# Mutational analysis of a nanobody designed against a yippee-like protein

The target was Protein yippee-like from Poaceae, possibly a single domain of it.

Target sequence: MGRLFLVTLPPTGDIIYRCKHCDTHLAYATDIISKTFRCKHGKAYLFDNIVNVNVGDKDDRMMTTGLHTVCDIFCVACGSILGWKYLAAFDKSQKYKEGKFILER

Starting nanobody, numbered sequentially like the target: DVQLVESGGGLVQPGGSLRLSCAYSGSISSNYLVDWYRQAPGKERELVAGILLRPRRRADSTNYADSVKGRFTISRDSAKNTVYLQMNSLKPEDTAVYYCNAKDVSDDDGENYWGQGTQVTVSS

Modelled complex:
């Protein structure tokens, strides 16, 4: 990759979520849509916006709520896998997730 | 707790427009998903459009069924506690009873609330 560019989230009094390995800024707590999601390792939070991630290849993934197309997301600074981005939800009731991000706890 | 009342349905010619309203009472807060569904005779109820209500200063997030993209627009007026579905370029296949649904997506045990529906008929 070329030169690393990181977004710094301005302090607003809101909690900033960071990569647990390198402390790179990822999202404001007020960007959380839901804290009730699950991942392989436990809890996951759905966000409407995150920063400082790379988006991986598309993958069709069967989840408890049906088939989704997702991309894994990785910290741009350290490469740690962070969660995924929803690209498509095939179950009609799940379409609100499209364009949204999961950060695994 | 949450009650939903749809209105604005009616008879319209192909190519015409209607605006549906879903007025809600009770505690609708941020992170509610408000959907419009429709059901034609003999068919299953299908999602038409949805709006994910977000806190102040954040844009609400919208989604649409492929069959209505570019023709229908979902929006809300929080001062009036109402979600709208603007339906343009209506086609006979849009004929259905349209239902409003609300769900708290931040709550694992969140209940789905349904309105009684409003009839839309697109016919010459």

All structures and binding effects described here were predicted by computation, and none was measured.

## Round 1: N31E and D108V

The N31E/D108V variant had much lower predicted affinity than its parent, the starting design. In the parent, N31 in CDR1 lay against target I33, while D108 in CDR3 touched target T36 and formed a salt bridge with target R38. Valine could not preserve that bridge, and glutamate put a charge beside a hydrophobic residue. The variant could not be placed reliably on the target, and either mutation may have been responsible.

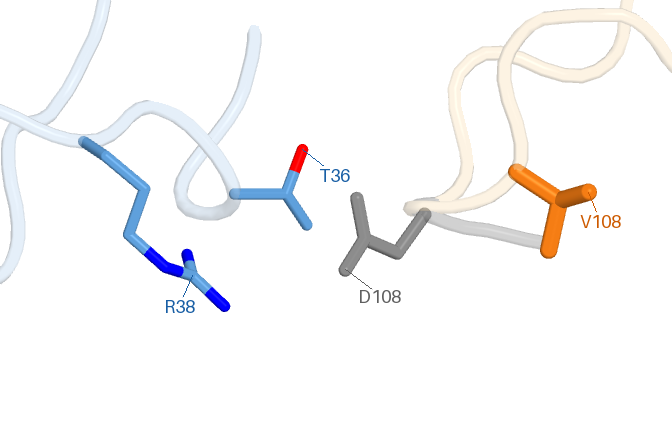
D108V superposed on the parent's pose near target T36 and R38, with the old side chain gray, the new one orange and target residues blue. These views use one predicted model apiece and draw its polar contacts as dashes; the text counts only contacts that most of the models share.

## Round 2: N31D

When N31D was introduced into the parent, predicted binding was greatly weakened, and no dependable pose emerged. Aspartate is nearly the same shape as asparagine, so the negative charge was the likely difficulty beside target I33, on a surface that also carried the acidic D31 and D48.

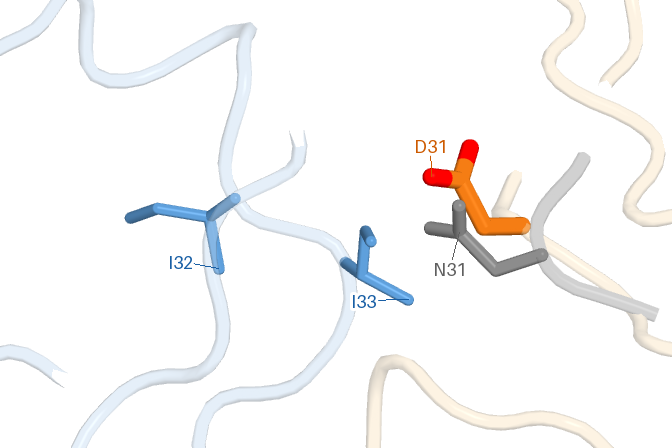
N31D with target I32 and I33.

## Round 3: R58P

The modelled interaction between the target and the R58P variant suffered. R58 in CDR2 had formed a hydrogen bond with target T30 and a salt bridge with target D31. Proline could provide neither and may also have constrained the loop, but the variant's pose was too uncertain to distinguish these explanations.

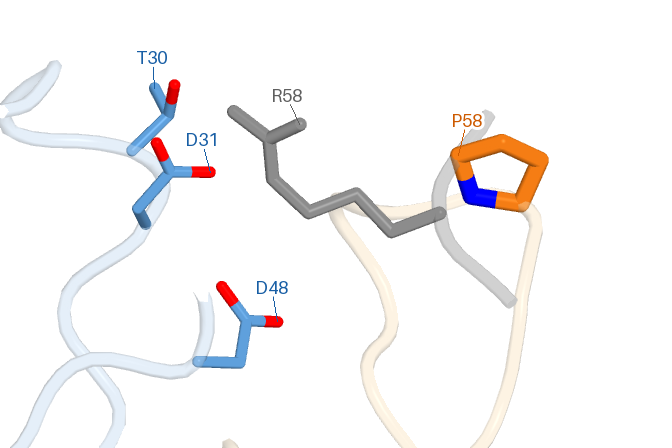
R58P superposed on the parent's pose near target T30, D31 and D48.

## Round 4: N31S, R54M and D108P

Predicted affinity was far lower for the N31S/R54M/D108P variant than for the parent. R54 in CDR2 had hydrogen-bonded to the backbone of target T30, D31 and I32 and paired with target D48, a role methionine could not fill. Proline removed the charge that paired with target R38, and serine offered target I33 less surface. With no reliable pose, the loss could not be apportioned.

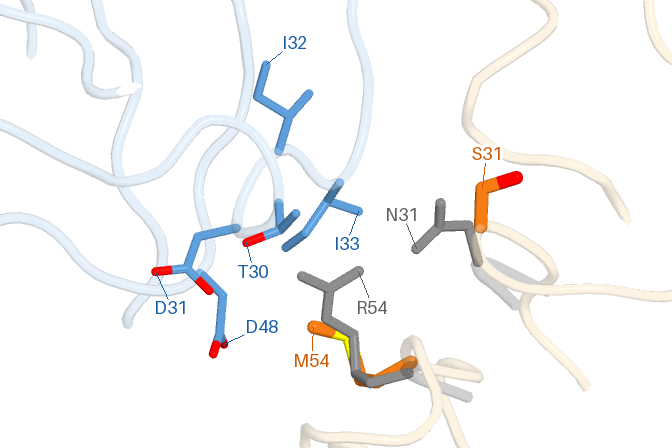
R54M and N31S with target T30, D31, I32, I33 and D48.

## Round 5: N31W and D108K

Introducing N31W and D108K improved predicted binding, and this variant became the parent. Whereas asparagine had touched only target I33, W31 spread across target D31, I32, I33 and D48 and hydrogen-bonded to the I32 backbone. K108 retained the contact with target T36 but gave up the bridge to R38.

Elsewhere, binder R54 settled against target D48 and binder R58 gained a salt bridge to it, while L52 loosened from target I33 and V105 lost its backbone hydrogen bond to target S34. The broad indole ring was a plausible source of the gain, although the mutations were not tested separately.

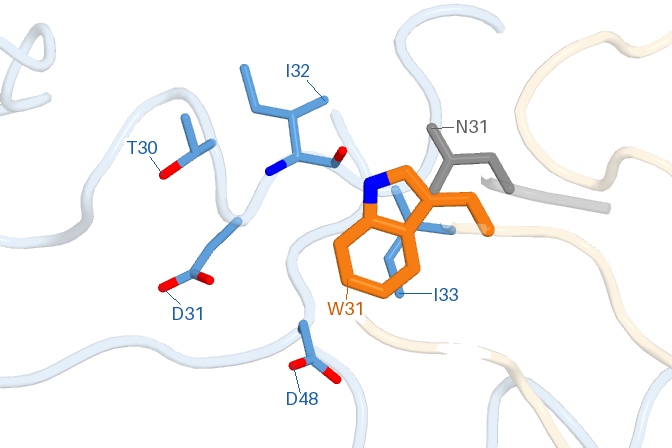
N31W with target T30, D31, I32, I33 and D48.

## Round 6: D107I

The computed interaction with the target benefited from D107I, which was carried forward. D107 in CDR3 had made no persistent contact, and isoleucine only grazed target T36. So faint a contact explained little; removal of a charge or a change in loop conformation may have contributed.

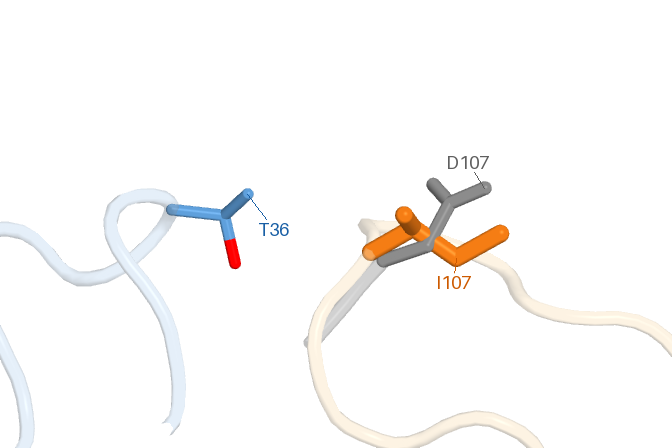
D107I with target T36.

## Round 7: L33T, R58Q and S106M

The L33T/R58Q/S106M variant fell far below the parent in predicted affinity and had no trustworthy pose. In the parent, L33 in CDR1 rested on target Y96, R58 formed salt bridges with target D31 and D48, and the backbone of S106 in CDR3 hydrogen-bonded to target S34. Threonine reduced the hydrophobic surface, glutamine removed the charge and methionine added bulk, any of which might have mattered.

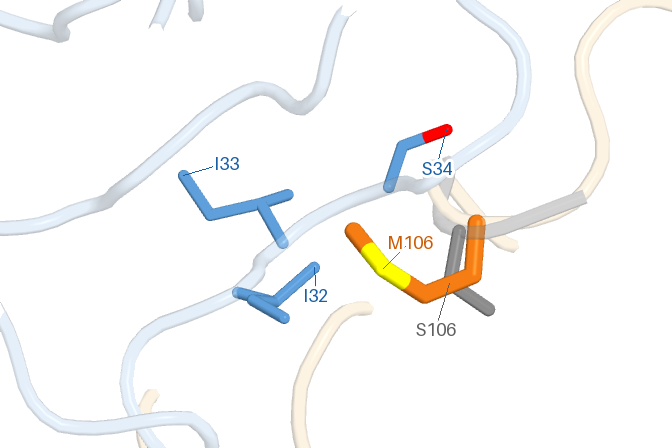
S106M superposed on the parent's pose near target I32, I33 and S34.

## Round 8: W31F and L52F

When W31F and L52F were introduced, predicted binding was severely weakened, leaving the pose unresolved. W31 had contacted target I33 and D48 and hydrogen-bonded to the I32 backbone, for which phenylalanine has no side-chain donor. L52 in CDR2 had only brushed target I33, Y96 and K100, and a ring there may have been too large.

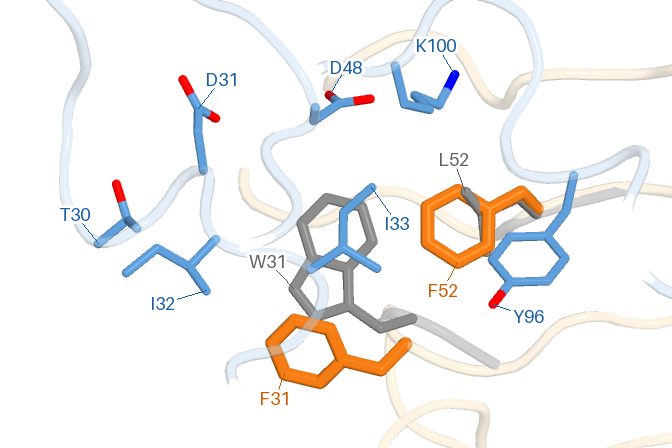
W31F and L52F superposed on the parent's pose near target T30, D31, I32, I33, D48, Y96 and K100.

## Round 9: R58N and S106Y

The predicted interaction between the target and the R58N/S106Y variant suffered heavily. Asparagine could not maintain the salt bridges to target D31 and D48, and tyrosine placed a large ring where the binder's backbone met target S34. No convincing pose was obtained, and this round alone could not separate the two effects.

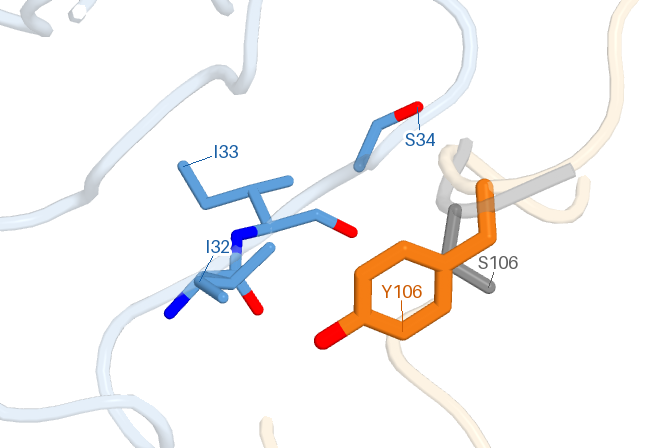
S106Y superposed on the parent's pose near target I32, I33 and S34.

## Round 10: V105L and S106G

For the V105L/S106G variant, predicted affinity was much lower than the parent's. Like valine, L105 in CDR3 lay against target Y96, and it took over the backbone hydrogen bond to target S34, leaving G106 in only fleeting contact with target T36. Binder L52 regained its packing against target I33, but R58 lost its bridge to target D48. These modest changes did not fully explain the drop, although glycine may have loosened the loop.

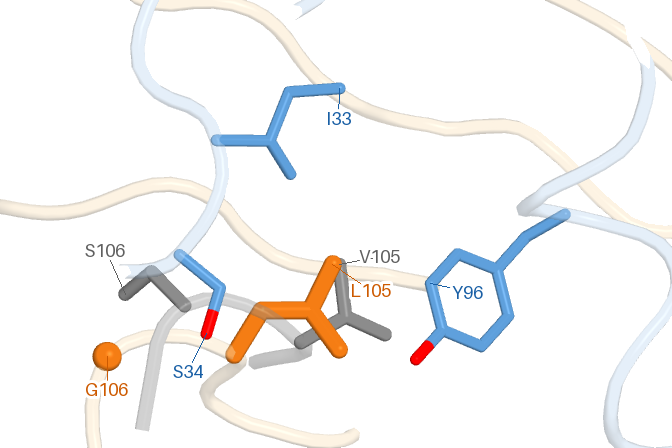
V105L and S106G with target I33, S34 and Y96.

## Round 11: S106Q

With S106Q alone, predicted binding was weakened. Glutamine only skimmed target I33, S34 and T36. The backbone hydrogen bond to S34 again shifted to binder position 105, and L52 again packed against target I33. Together with the earlier substitutions, this suggested that serine suited the local shape of CDR3 better than either larger residues or glycine.

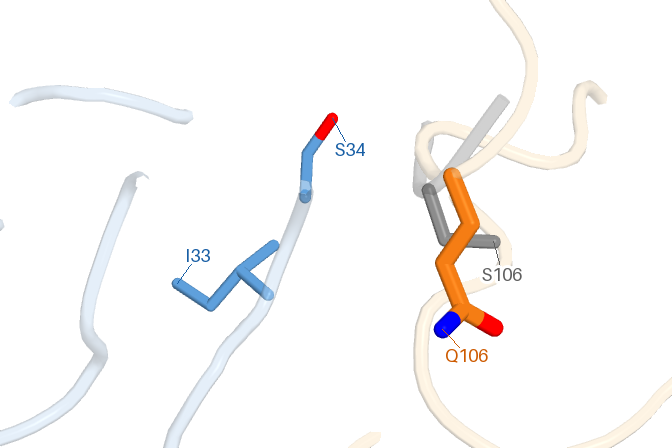
S106Q with target I33 and S34.

## Round 12: R54S, K103R and G110A

The modelled interaction benefited from R54S, K103R and G110A, and all three entered the parent. R54 had paired with target D48 but also lay near the like charge of target K100; serine made no lasting contact, giving up both attraction and repulsion. In CDR3, R103 hydrogen-bonded to the backbone of target S93, where lysine had made no stable contact, while position 110 remained unengaged. The new bond and the relief of repulsion were both plausible contributors, but neither was isolated.

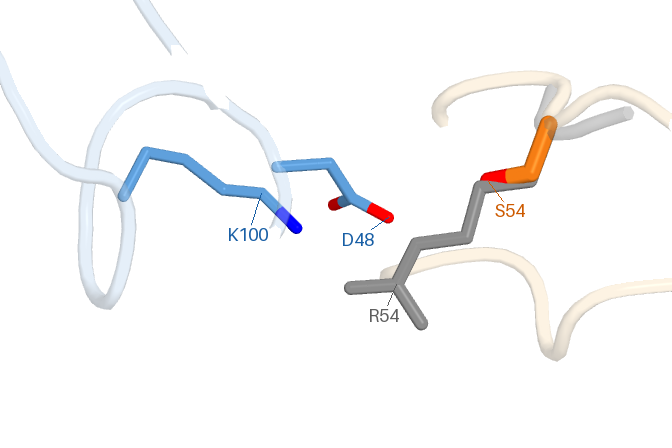
R54S with target D48 and K100.

## Round 13: L53F and R58N

The L53F/R58N variant had higher predicted affinity than the parent and replaced it. Position 53 in CDR2 made no sustained contact as either leucine or phenylalanine, and N58 abandoned the salt bridges to target D31 and D48 without replacing them. Framework L47 gained contact with target K95, but the contacts otherwise left the improvement unexplained.

Arginine at position 58 was therefore dispensable in this background. That cast suspicion on S106Y in round 9 and on the backbone constraint of proline in round 3, although the parents differed.

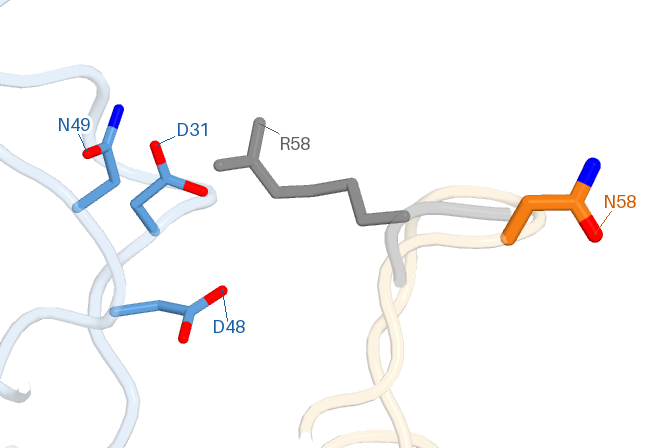
R58N with target D31, D48 and N49.

## Round 14: K108R

When K108R was introduced, predicted binding was essentially unchanged, and lysine was retained. Both residues lay against target T36, consistent with a site that accepted either long, basic side chain.

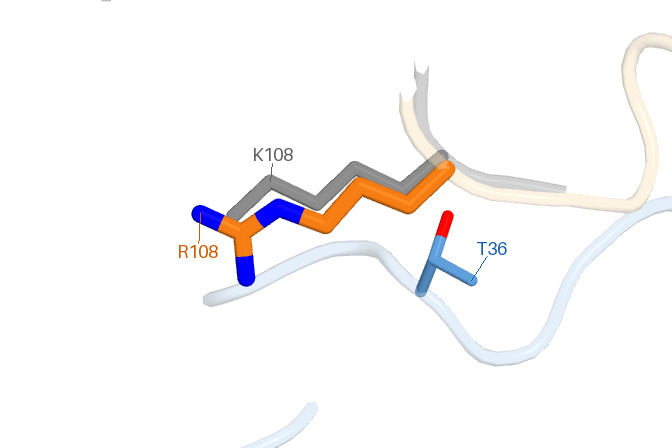
K108R with target T36.

## Round 15: L33Y

The computed interaction between the target and the L33Y variant suffered greatly, and no reliable pose remained. Leucine had nestled against target Y96, where the larger, more polar tyrosine probably fitted poorly. Since the threonine-containing variant had also fared badly, this site appeared to favor a medium-sized aliphatic residue.

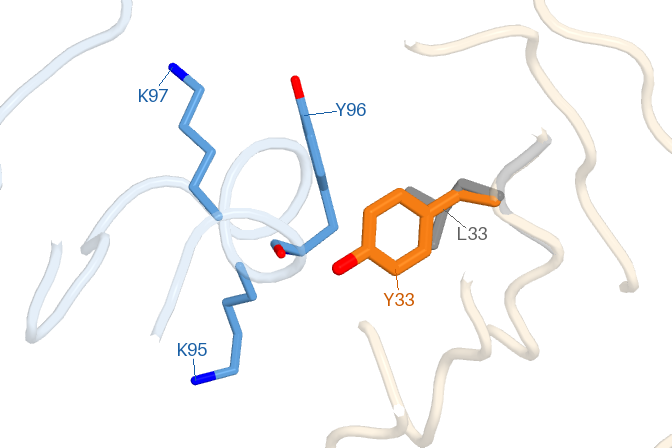
L33Y superposed on the parent's pose near target K95, Y96 and K97.

## Round 16: W31N, R56S and K108T

The W31N/R56S/K108T variant had far lower predicted affinity, and the parent was kept. N31 hydrogen-bonded to the backbone of target I32 and I33 and still touched I33, but lacked tryptophan's packing against target D31, I32 and D48. R56S in CDR2 removed a salt bridge to target D31, and T108 scarcely reached target T36. A new hydrogen bond from binder N58 to target D31 evidently did not compensate for these combined losses.

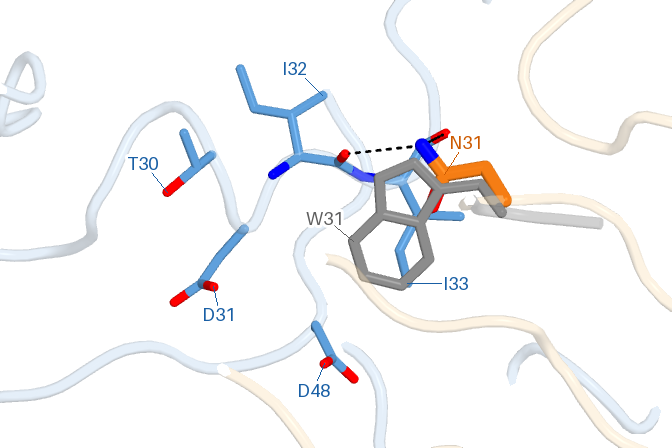
W31N with target T30, D31, I32, I33 and D48.

## The resulting design and the target's preferences

The best design came from round 13 and carried N31W, L53F, R54S, R58N, K103R, D107I, D108K and G110A. It was predicted to bind far better than the starting nanobody, with a confidently modelled interface.

Final sequence: DVQLVESGGGLVQPGGSLRLSCAYSGSISSWYLVDWYRQAPGKERELVAGILFSPRRNADSTNYADSVKGRFTISRDSAKNTVYLQMNSLKPEDTAVYYCNARDVSIKDAENYWGQGTQVTVSS

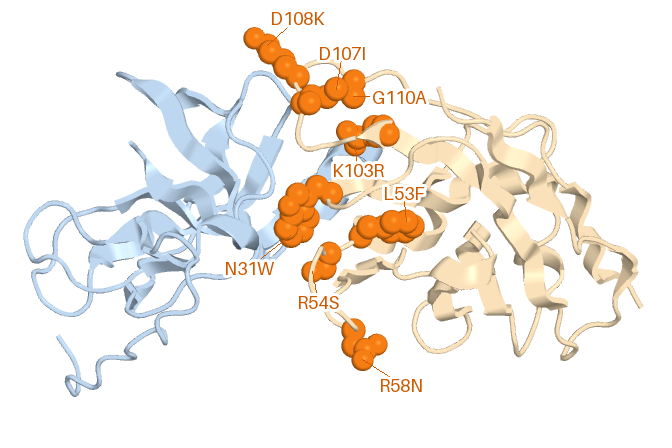
The final complex, with the target pale blue, the binder pale orange and side chains that differ from the start shown as orange spheres.

The predictions favored tryptophan at binder position 31, covering target D31 to I33 and D48 and hydrogen-bonding to the I32 backbone, with R56 pairing with target D31. They also favored aliphatic L33 and V105 against target Y96, serine at 106 with its backbone bonded to target S34, and a long, basic residue at 108 against target T36. Isoleucine was preferred to aspartate at 107.

Around the target's helical residues K92 to K95, the favored design placed R103 on the S93 backbone, L47 against K92 and K95, and the R45 backbone in a hydrogen bond with K92, while S61 bonded to target K100. These framework positions were never varied.

The predictions disfavored an acidic residue at binder position 31, tyrosine at 33 and proline at 58, as well as every variant that replaced S106. Salt bridges alone were a poor guide, since those originally made by binder positions 54, 58 and 108 were all lost in rounds that improved predicted binding.